# Tuning a minibinder against a RelE/ParE family toxin

The target is a RelE/ParE family toxin from a type II toxin-antitoxin system in Aquiflexum.

Target sequence: MKFHVFWTKEAEVSLGEIILYLEKEWSEKEIVNFLDRIEKVIALIKMSPELFPLSPTKGVRKAVIKKHSSLYYKIDKNQIIILSIRSNSKGPKNFPY

Starting binder, 69 residues: MKKLLSYFENSQGEVSIALFRALAEPAPNDKPIAELVERIYKRLRRNIKNPEYLEELDIYYRLFKERLQ

The two are predicted to dock like this:
């Protein structure tokens, strides 16, 4: 079965906010490496959707990108729905996941 | 903003399109981001081979251009 990836609006917004922040603080190489790591994490999820553990939010799974960043997703039939990307550098916040 | 462009020199995957959409949303109200979006589009249009991704890219680029006016 082939899984399709869908990005929620929140997931896109959170990605963009993180990357614009990193543009100020990180080197070019670090930014490229971070984005490539997200690509690899998504590829792993497509191959094995239940690879990463469940989060406290029902049905939502958490994939660690780096020690301070995580990708949240859920599985709906043949779809992988990317819900949010969080950076721990912003600290715990009242995120829905 | 120039650091991010190097990612797009050869990218053509899910993250690059998602990031393009993420930047295009606020771009009409932020001139530096709007200029970046134009440069990213040119790179992605060159790199992407998947016809469904190309169609999506062009749709969102057209919407961005309409809001820019």
């Amino acid at each position: 079965m082939k899984f399709h990836v869908f990005w929620t609006k929140e997931a896109e917004v959170s990605l963009g906010e993180i990357i614009l922040y990193l543009e100020k603080e990180w080197s070019e190489k670090e930014i490229v490496n971070f984005l490539d790591r997200i690509e690899k994490v998504i590829a792993l999820i497509k191959m094995s959707p239940e690879l990463f553990p469940l989060s406290p939010t029902k049905g939502v799974r958490k994939a660690v990108i780096k020690k301070h960043s995580s990708l949240y997703y859920k599985i709906d039939k043949n779809q992988i729905i990317i819900l949010s990307i969080r950076s721990n550098s912003k600290g715990p916040k009242n995120f829905p996941y | 903003m120039k650091k991010l462009l190097s990612y797009f020199e050869n990218s053509q995957g899910e993250v690059s399109i998602a990031l393009f959409r993420a930047l295009a949303e606020p771009a009409p109200n932020d001139k530096p981001i709007a200029e970046l979006v134009e440069r990213i589009y040119k790179r992605l249009r060159r790199n992407i081979k998947n016809p469904e991704y190309l169609e999506e890219l062009d749709i969102y680029y057209r919407l961005f251009k309409e809001r820019l006016q």

The site is mostly helical. It combines the target's nonpolar L15, I19, L20, I31 and L35 with its acidic E12, E23, E28 and E39, while a strand adds V5 and W7. The binder meets it with its first two helices.

All structures and outcomes here come from scoring predicted interfaces, not from measurement. Each candidate makes swaps in the binder and is compared with the running best.

## Candidate 1: K2Q + L19A + R21Y

This trio ranks far worse than the start. Binder L19 lies against target L15, I19 and L35, but alanine reaches only L35. Tyrosine trades R21's salt bridge with target E12 for a hydrogen bond to target K9. The binder also moves, turning its N-terminal backbone from target E23 toward E28.

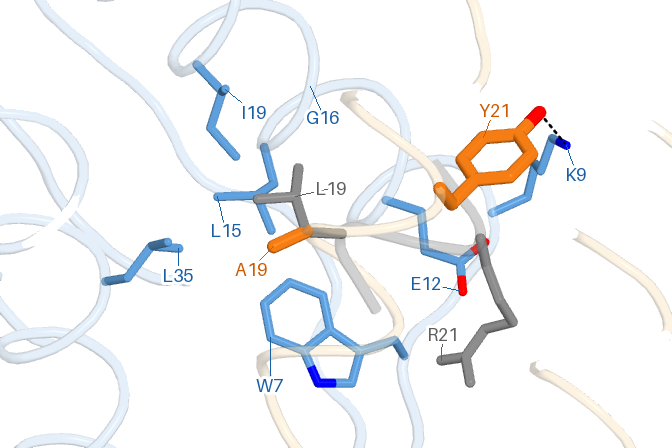
L19A and R21Y near target K9, E12, L15, I19 and L35, with old side chains gray, new ones orange and target residues blue. Dashes in these pictures mark polar contacts in a single prediction; only those that persist from model to model count as bonds in the text.

## Candidate 2: V15Y + L19W

The calculation strongly disfavors this pair. Binder V15 normally rests against target I38 and E39, and L19 against the nonpolar patch nearby. Two aromatic rings may overcrowd the area, though no reliable placement emerges to show it.

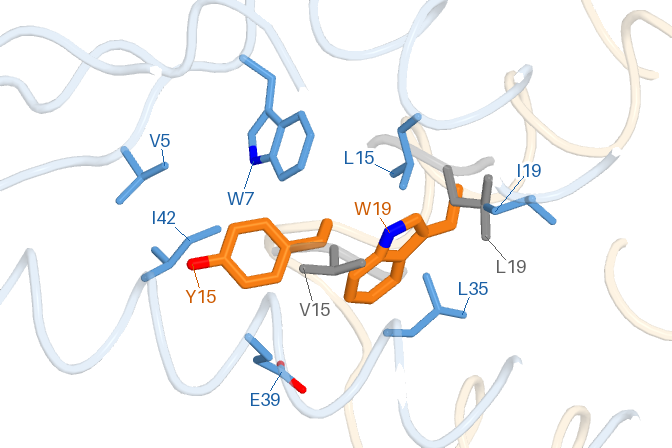
V15Y and L19W with target L15, I19, L35 and E39.

## Candidate 3: K3R + L19A + R21S

Predicted binding drops sharply. Binder K3 hydrogen-bonds to the backbone of target E23 and W26; in the displaced complex, arginine instead sits near the like-charged target K29. Alanine again loses target L15 and I19, and serine keeps just a hydrogen bond to target E12.

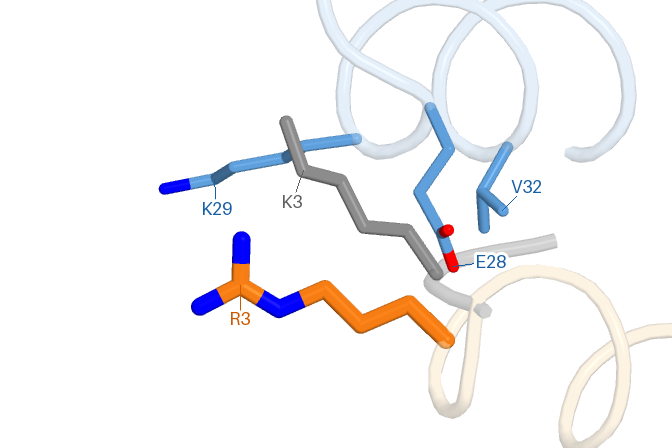
K3R near target E28, K29 and V32, with the old binder laid onto the new pose.

## Candidate 4: M1I + K2Q + R21H

These swaps are expected to hurt. Isoleucine lacks M1's contact with target L20, and histidine replaces the salt bridge to target E12 with a hydrogen bond. Binder position 2 only grazes target E23 either way.

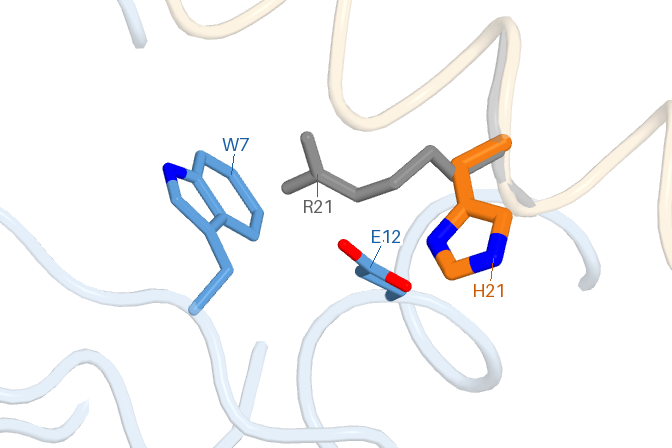
R21H beside target W7 and E12.

## Candidate 5: A22G

Removing one methyl group is predicted to boost binding, and this becomes the running best. Alanine presses against target E12, whereas glycine only skims E12, V13 and G16. Binder L23 now reaches target G16, and binder E25 reaches target V13. Glycine usually costs helix stability, but here it seems to let the helices nestle closer.

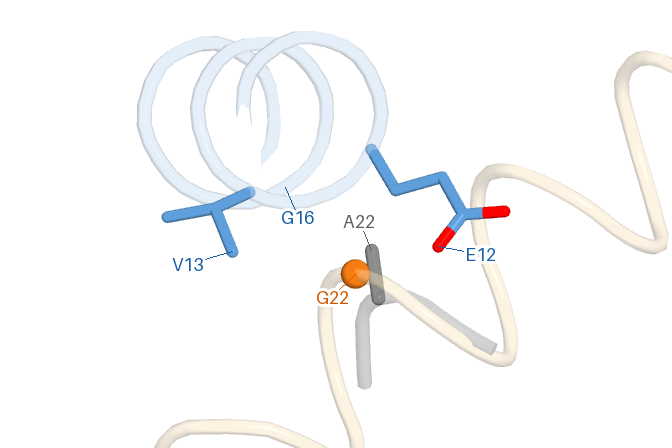
A22G facing target E12, V13 and G16.

## Candidate 6: L4Y + A18I + L19E

This combination ranks far worse. The model cannot settle on a complex, so the cause is uncertain. Glutamate would put a charge against target L15, I19 and L35, while the other swaps add bulk near target I19 and W7.

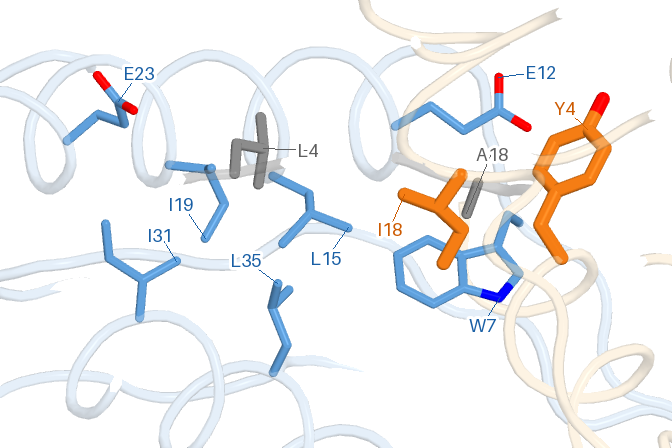
L4Y and A18I, laid onto the earlier design's pose, near target W7, I19 and E23.

## Candidate 7: G22A + N47T

The pair is predicted to be very damaging. With alanine back against target E12, the contacts that glycine brought to its neighbors vanish. Binder position 47 stays off the interface, making alanine the likelier cause, though an indirect effect of threonine is possible.

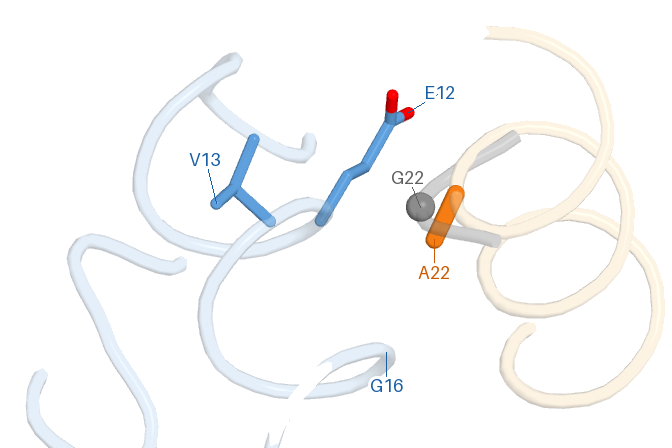
G22A opposite target E12, V13 and G16.

## Candidate 8: L19W + R21H + G22W

The calculation heavily disfavors these swaps. Binder W22 touches target E12, V13, G16 and L20, but binder L23 loses its hold, as though wedged away. Binder W19 retains only target I19, and histidine gives up the salt bridge to target E12.

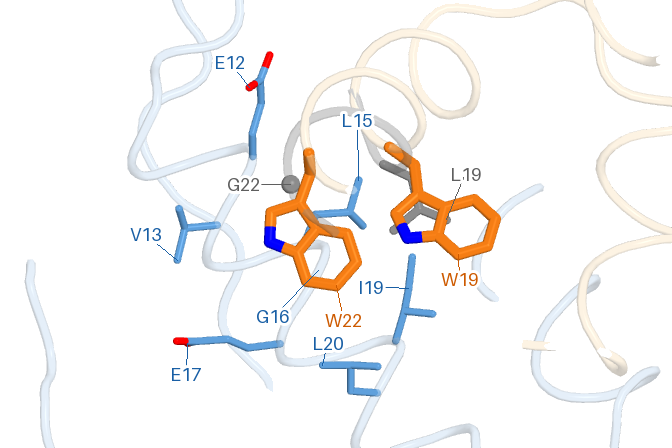
G22W and L19W among target E12, V13, L15, G16, I19 and L20.

## Candidate 9: V15R

This swap alone is predicted to diminish binding greatly, leaving no dependable model of the complex. Nearby target E39 might look inviting for arginine, but valine also touches target I38, and the space probably suits a compact nonpolar group.

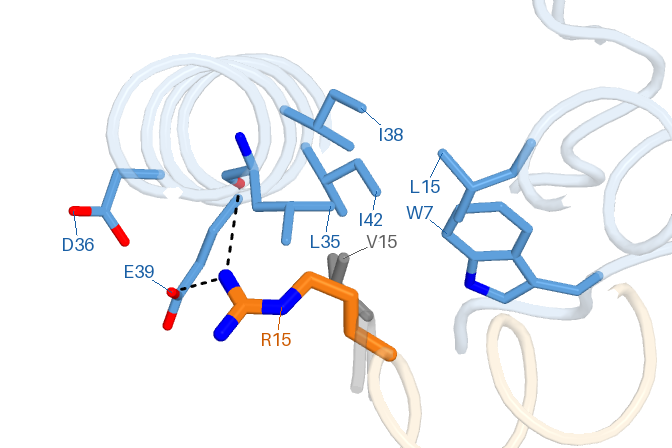
V15R near target L35, I38, E39 and I42.

## Candidate 10: S6R + Y7H

Together these rank far worse. Binder S6 hydrogen-bonds to target E28, but arginine finds no lasting partner. Histidine still touches target L35 yet loses tyrosine's hydrogen bond to target E39, perhaps because it is shorter.

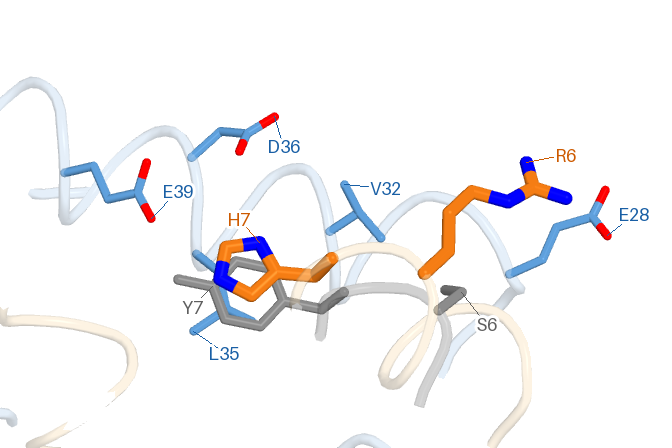
Y7H and S6R with target E28, L35 and E39.

## Candidate 11: E25M

Methionine is expected to hurt. Glutamate forms a salt bridge with target K9 and leans on target V13, while its replacement keeps neither contact.

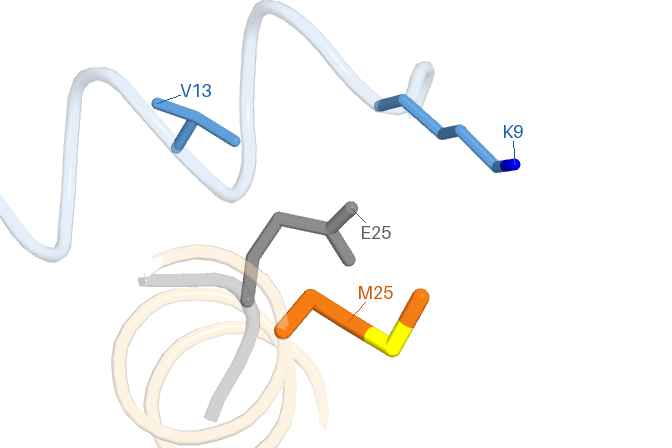
E25M beside target K9 and V13.

## Candidate 12: R21N + E25R + P26L

This set ranks better and becomes the running best. Asparagine hydrogen-bonds to target E12, and binder R25 takes over the salt bridge to that residue, despite lying near the positive target K9. Leucine reaches target G16 and E17, where proline made no consistent contact, and may also suit the helix better. The credit cannot be divided among the three.

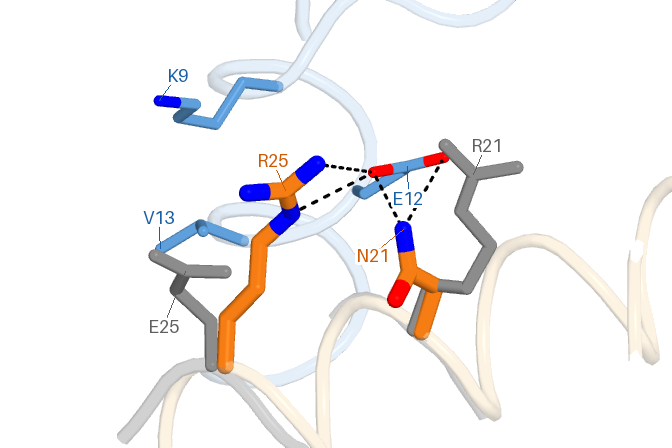
E25R and R21N with target K9, E12 and V13.

## Candidate 13: L19W

Tryptophan by itself is predicted to be severely damaging, and the binder gets no convincing placement. The space among target L15, I19 and L35 appears to fit leucine but not a broad, rigid ring. This swap could also explain much of the decline in candidates 2 and 8.

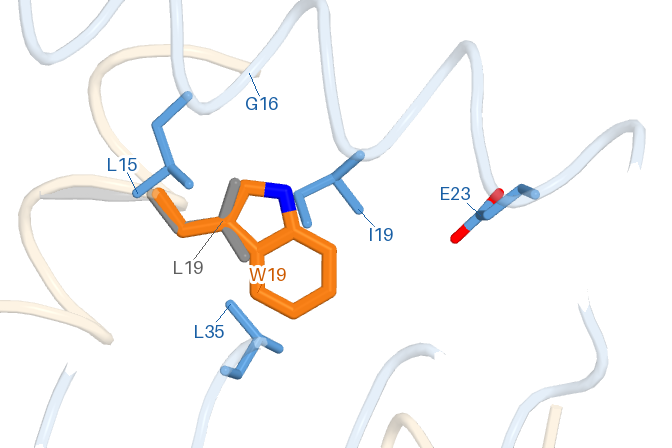
L19W against target L15, I19 and L35.

## Candidate 14: M1Y + L23S + R25Y

These changes rank far worse. Serine abandons L23's contacts with target G16 and L20, and binder Y25 cannot form the salt bridge to target E12. Binder Y1 keeps methionine's contacts, although neighboring K3 and L4 rearrange theirs.

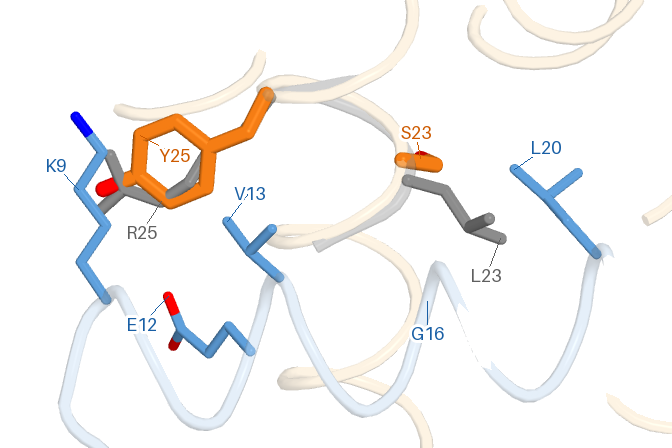
R25Y and L23S near target K9, E12, G16 and L20.

## Candidate 15: K3M + L4Y + L26A

A large fall in predicted binding follows. Methionine has no amino group to bond with the backbone of target E23 and W26, and alanine loses target G16 and E17. Binder Y4 adds contacts with target E23 and I31, but the set still loses out.

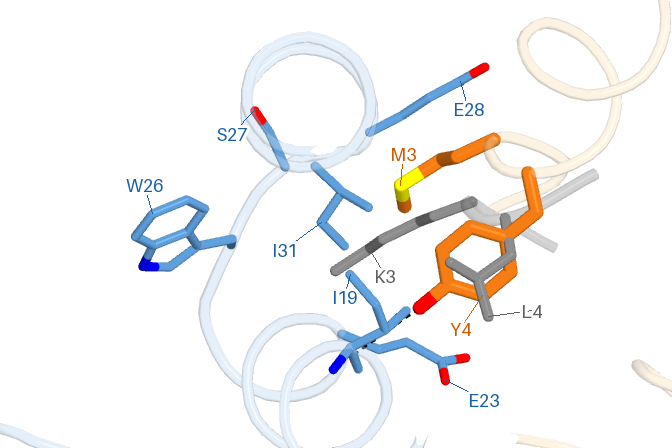
K3M and L4Y around target I19, E23, W26, E28 and I31.

## Candidate 16: G22N

Asparagine is strongly disfavored by the calculation. It presses on target E12, while binder L23 loses target G16 and L20, and binder R25 loses target V13. As with alanine and tryptophan, a side chain here seems to hold the helices apart.

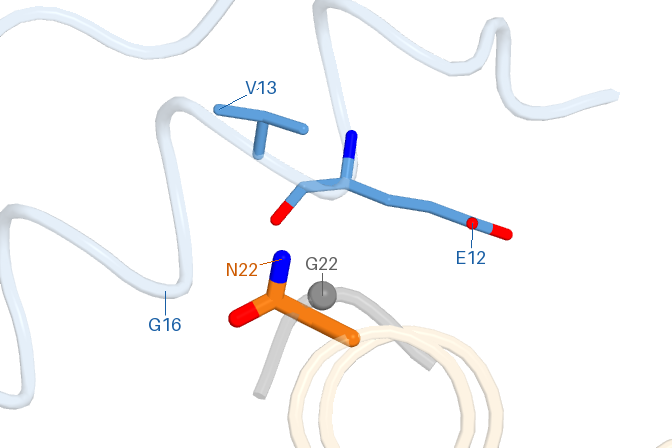
G22N facing target E12, V13 and G16.

## Candidate 17: S6A

This swap is predicted to be tolerated, ranking about level with the running best, and is not carried forward. Alanine still touches target E28 without the hydrogen bond. That bond may be dispensable, or offset by new backbone bonds from binder K3 and L4 to target E23.

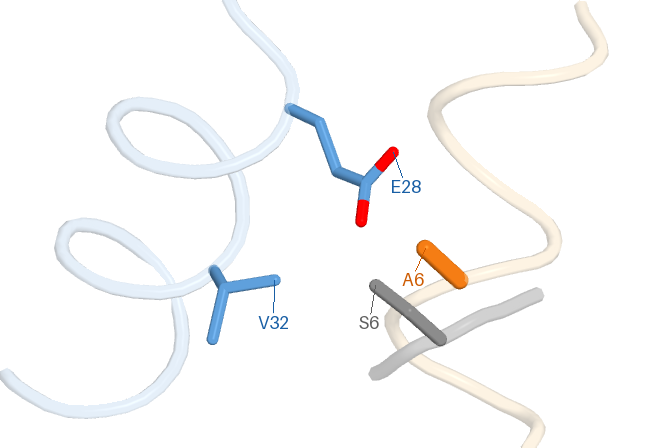
S6A next to target E28 and V32.

## Candidate 18: Y7R + R25N + I33L

The calculation disfavors this group. Binder R7 gains salt bridges to target D36 and E39, but asparagine loses the one to target E12 and only brushes target K9 and V13. Binder position 33 touches target L20 either way. New charge pairs evidently do not guarantee a better ranking.

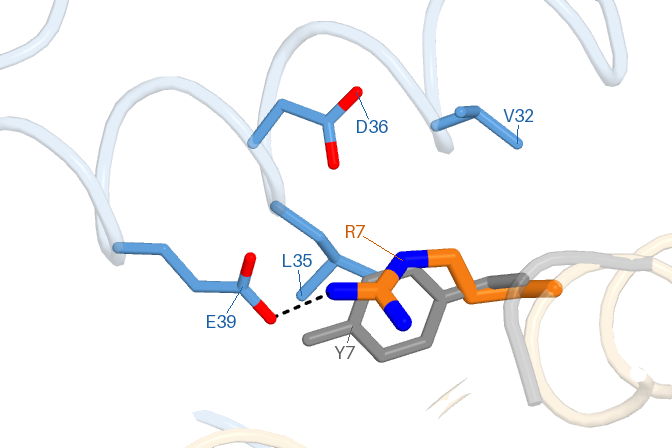
Y7R with target V32, L35, D36 and E39.

## Candidate 19: L4I + R25H

This pair is predicted to be advantageous and becomes the running best. Isoleucine keeps target I19 and adds side-chain contact and a backbone hydrogen bond with target E23. Histidine gives up the salt bridge to target E12 but, being mostly neutral, may ease repulsion from target K9, which it still touches. Binder L26 also gains target V13. Neither swap is tested alone.

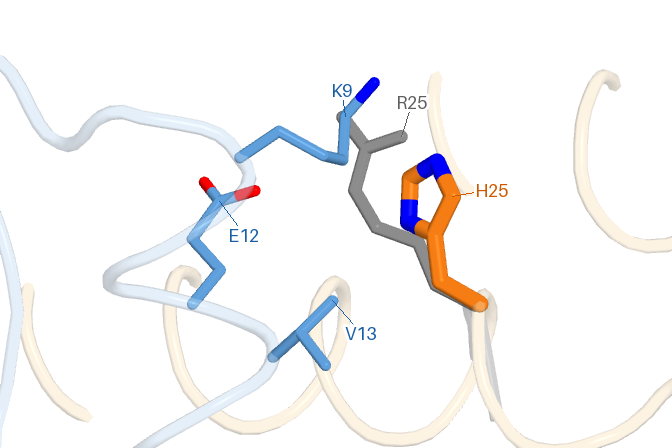
R25H near target K9, E12 and V13.

## The best design

Candidate 19 is the overall best, ranking far above the start with a confidently predicted interface. It carries L4I + R21N + A22G + E25H + P26L.

Final sequence: MKKILSYFENSQGEVSIALFNGLAHLAPNDKPIAELVERIYKRLRRNIKNPEYLEELDIYYRLFKERLQ

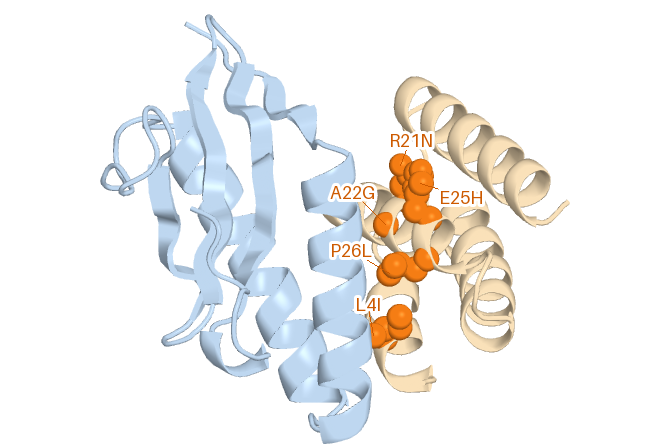
The whole final complex, with the target pale blue, the binder pale orange and side chains that differ from the start as orange spheres.

## What this target wants

The predictions favor a snug aliphatic center: binder L19 against target L15, I19 and L35, and binder V15 against target I38. Glycine is preferred at binder position 22, apparently letting binder L23 and L26 settle around target G16.

At the N-terminus, the best model has binder K3 bonding to the backbone of target E23 and W26, and binder I4 against target I19. Binder Y7 spans target L35 and E39, while serine or alanine serves at position 6. On the second helix, polar binder N21 meets target E12 and binder H25 meets target K9, though the support for both comes from combined swaps.

The calculations argue against tryptophan at binder position 19, arginine at 15, methionine at 25 and the side chains tried at 22. Combinations that shrink L19, L23 or L26, or replace K3 or Y7, also rank lower. Overall, close fit is favored over extra bulk or extra salt bridges.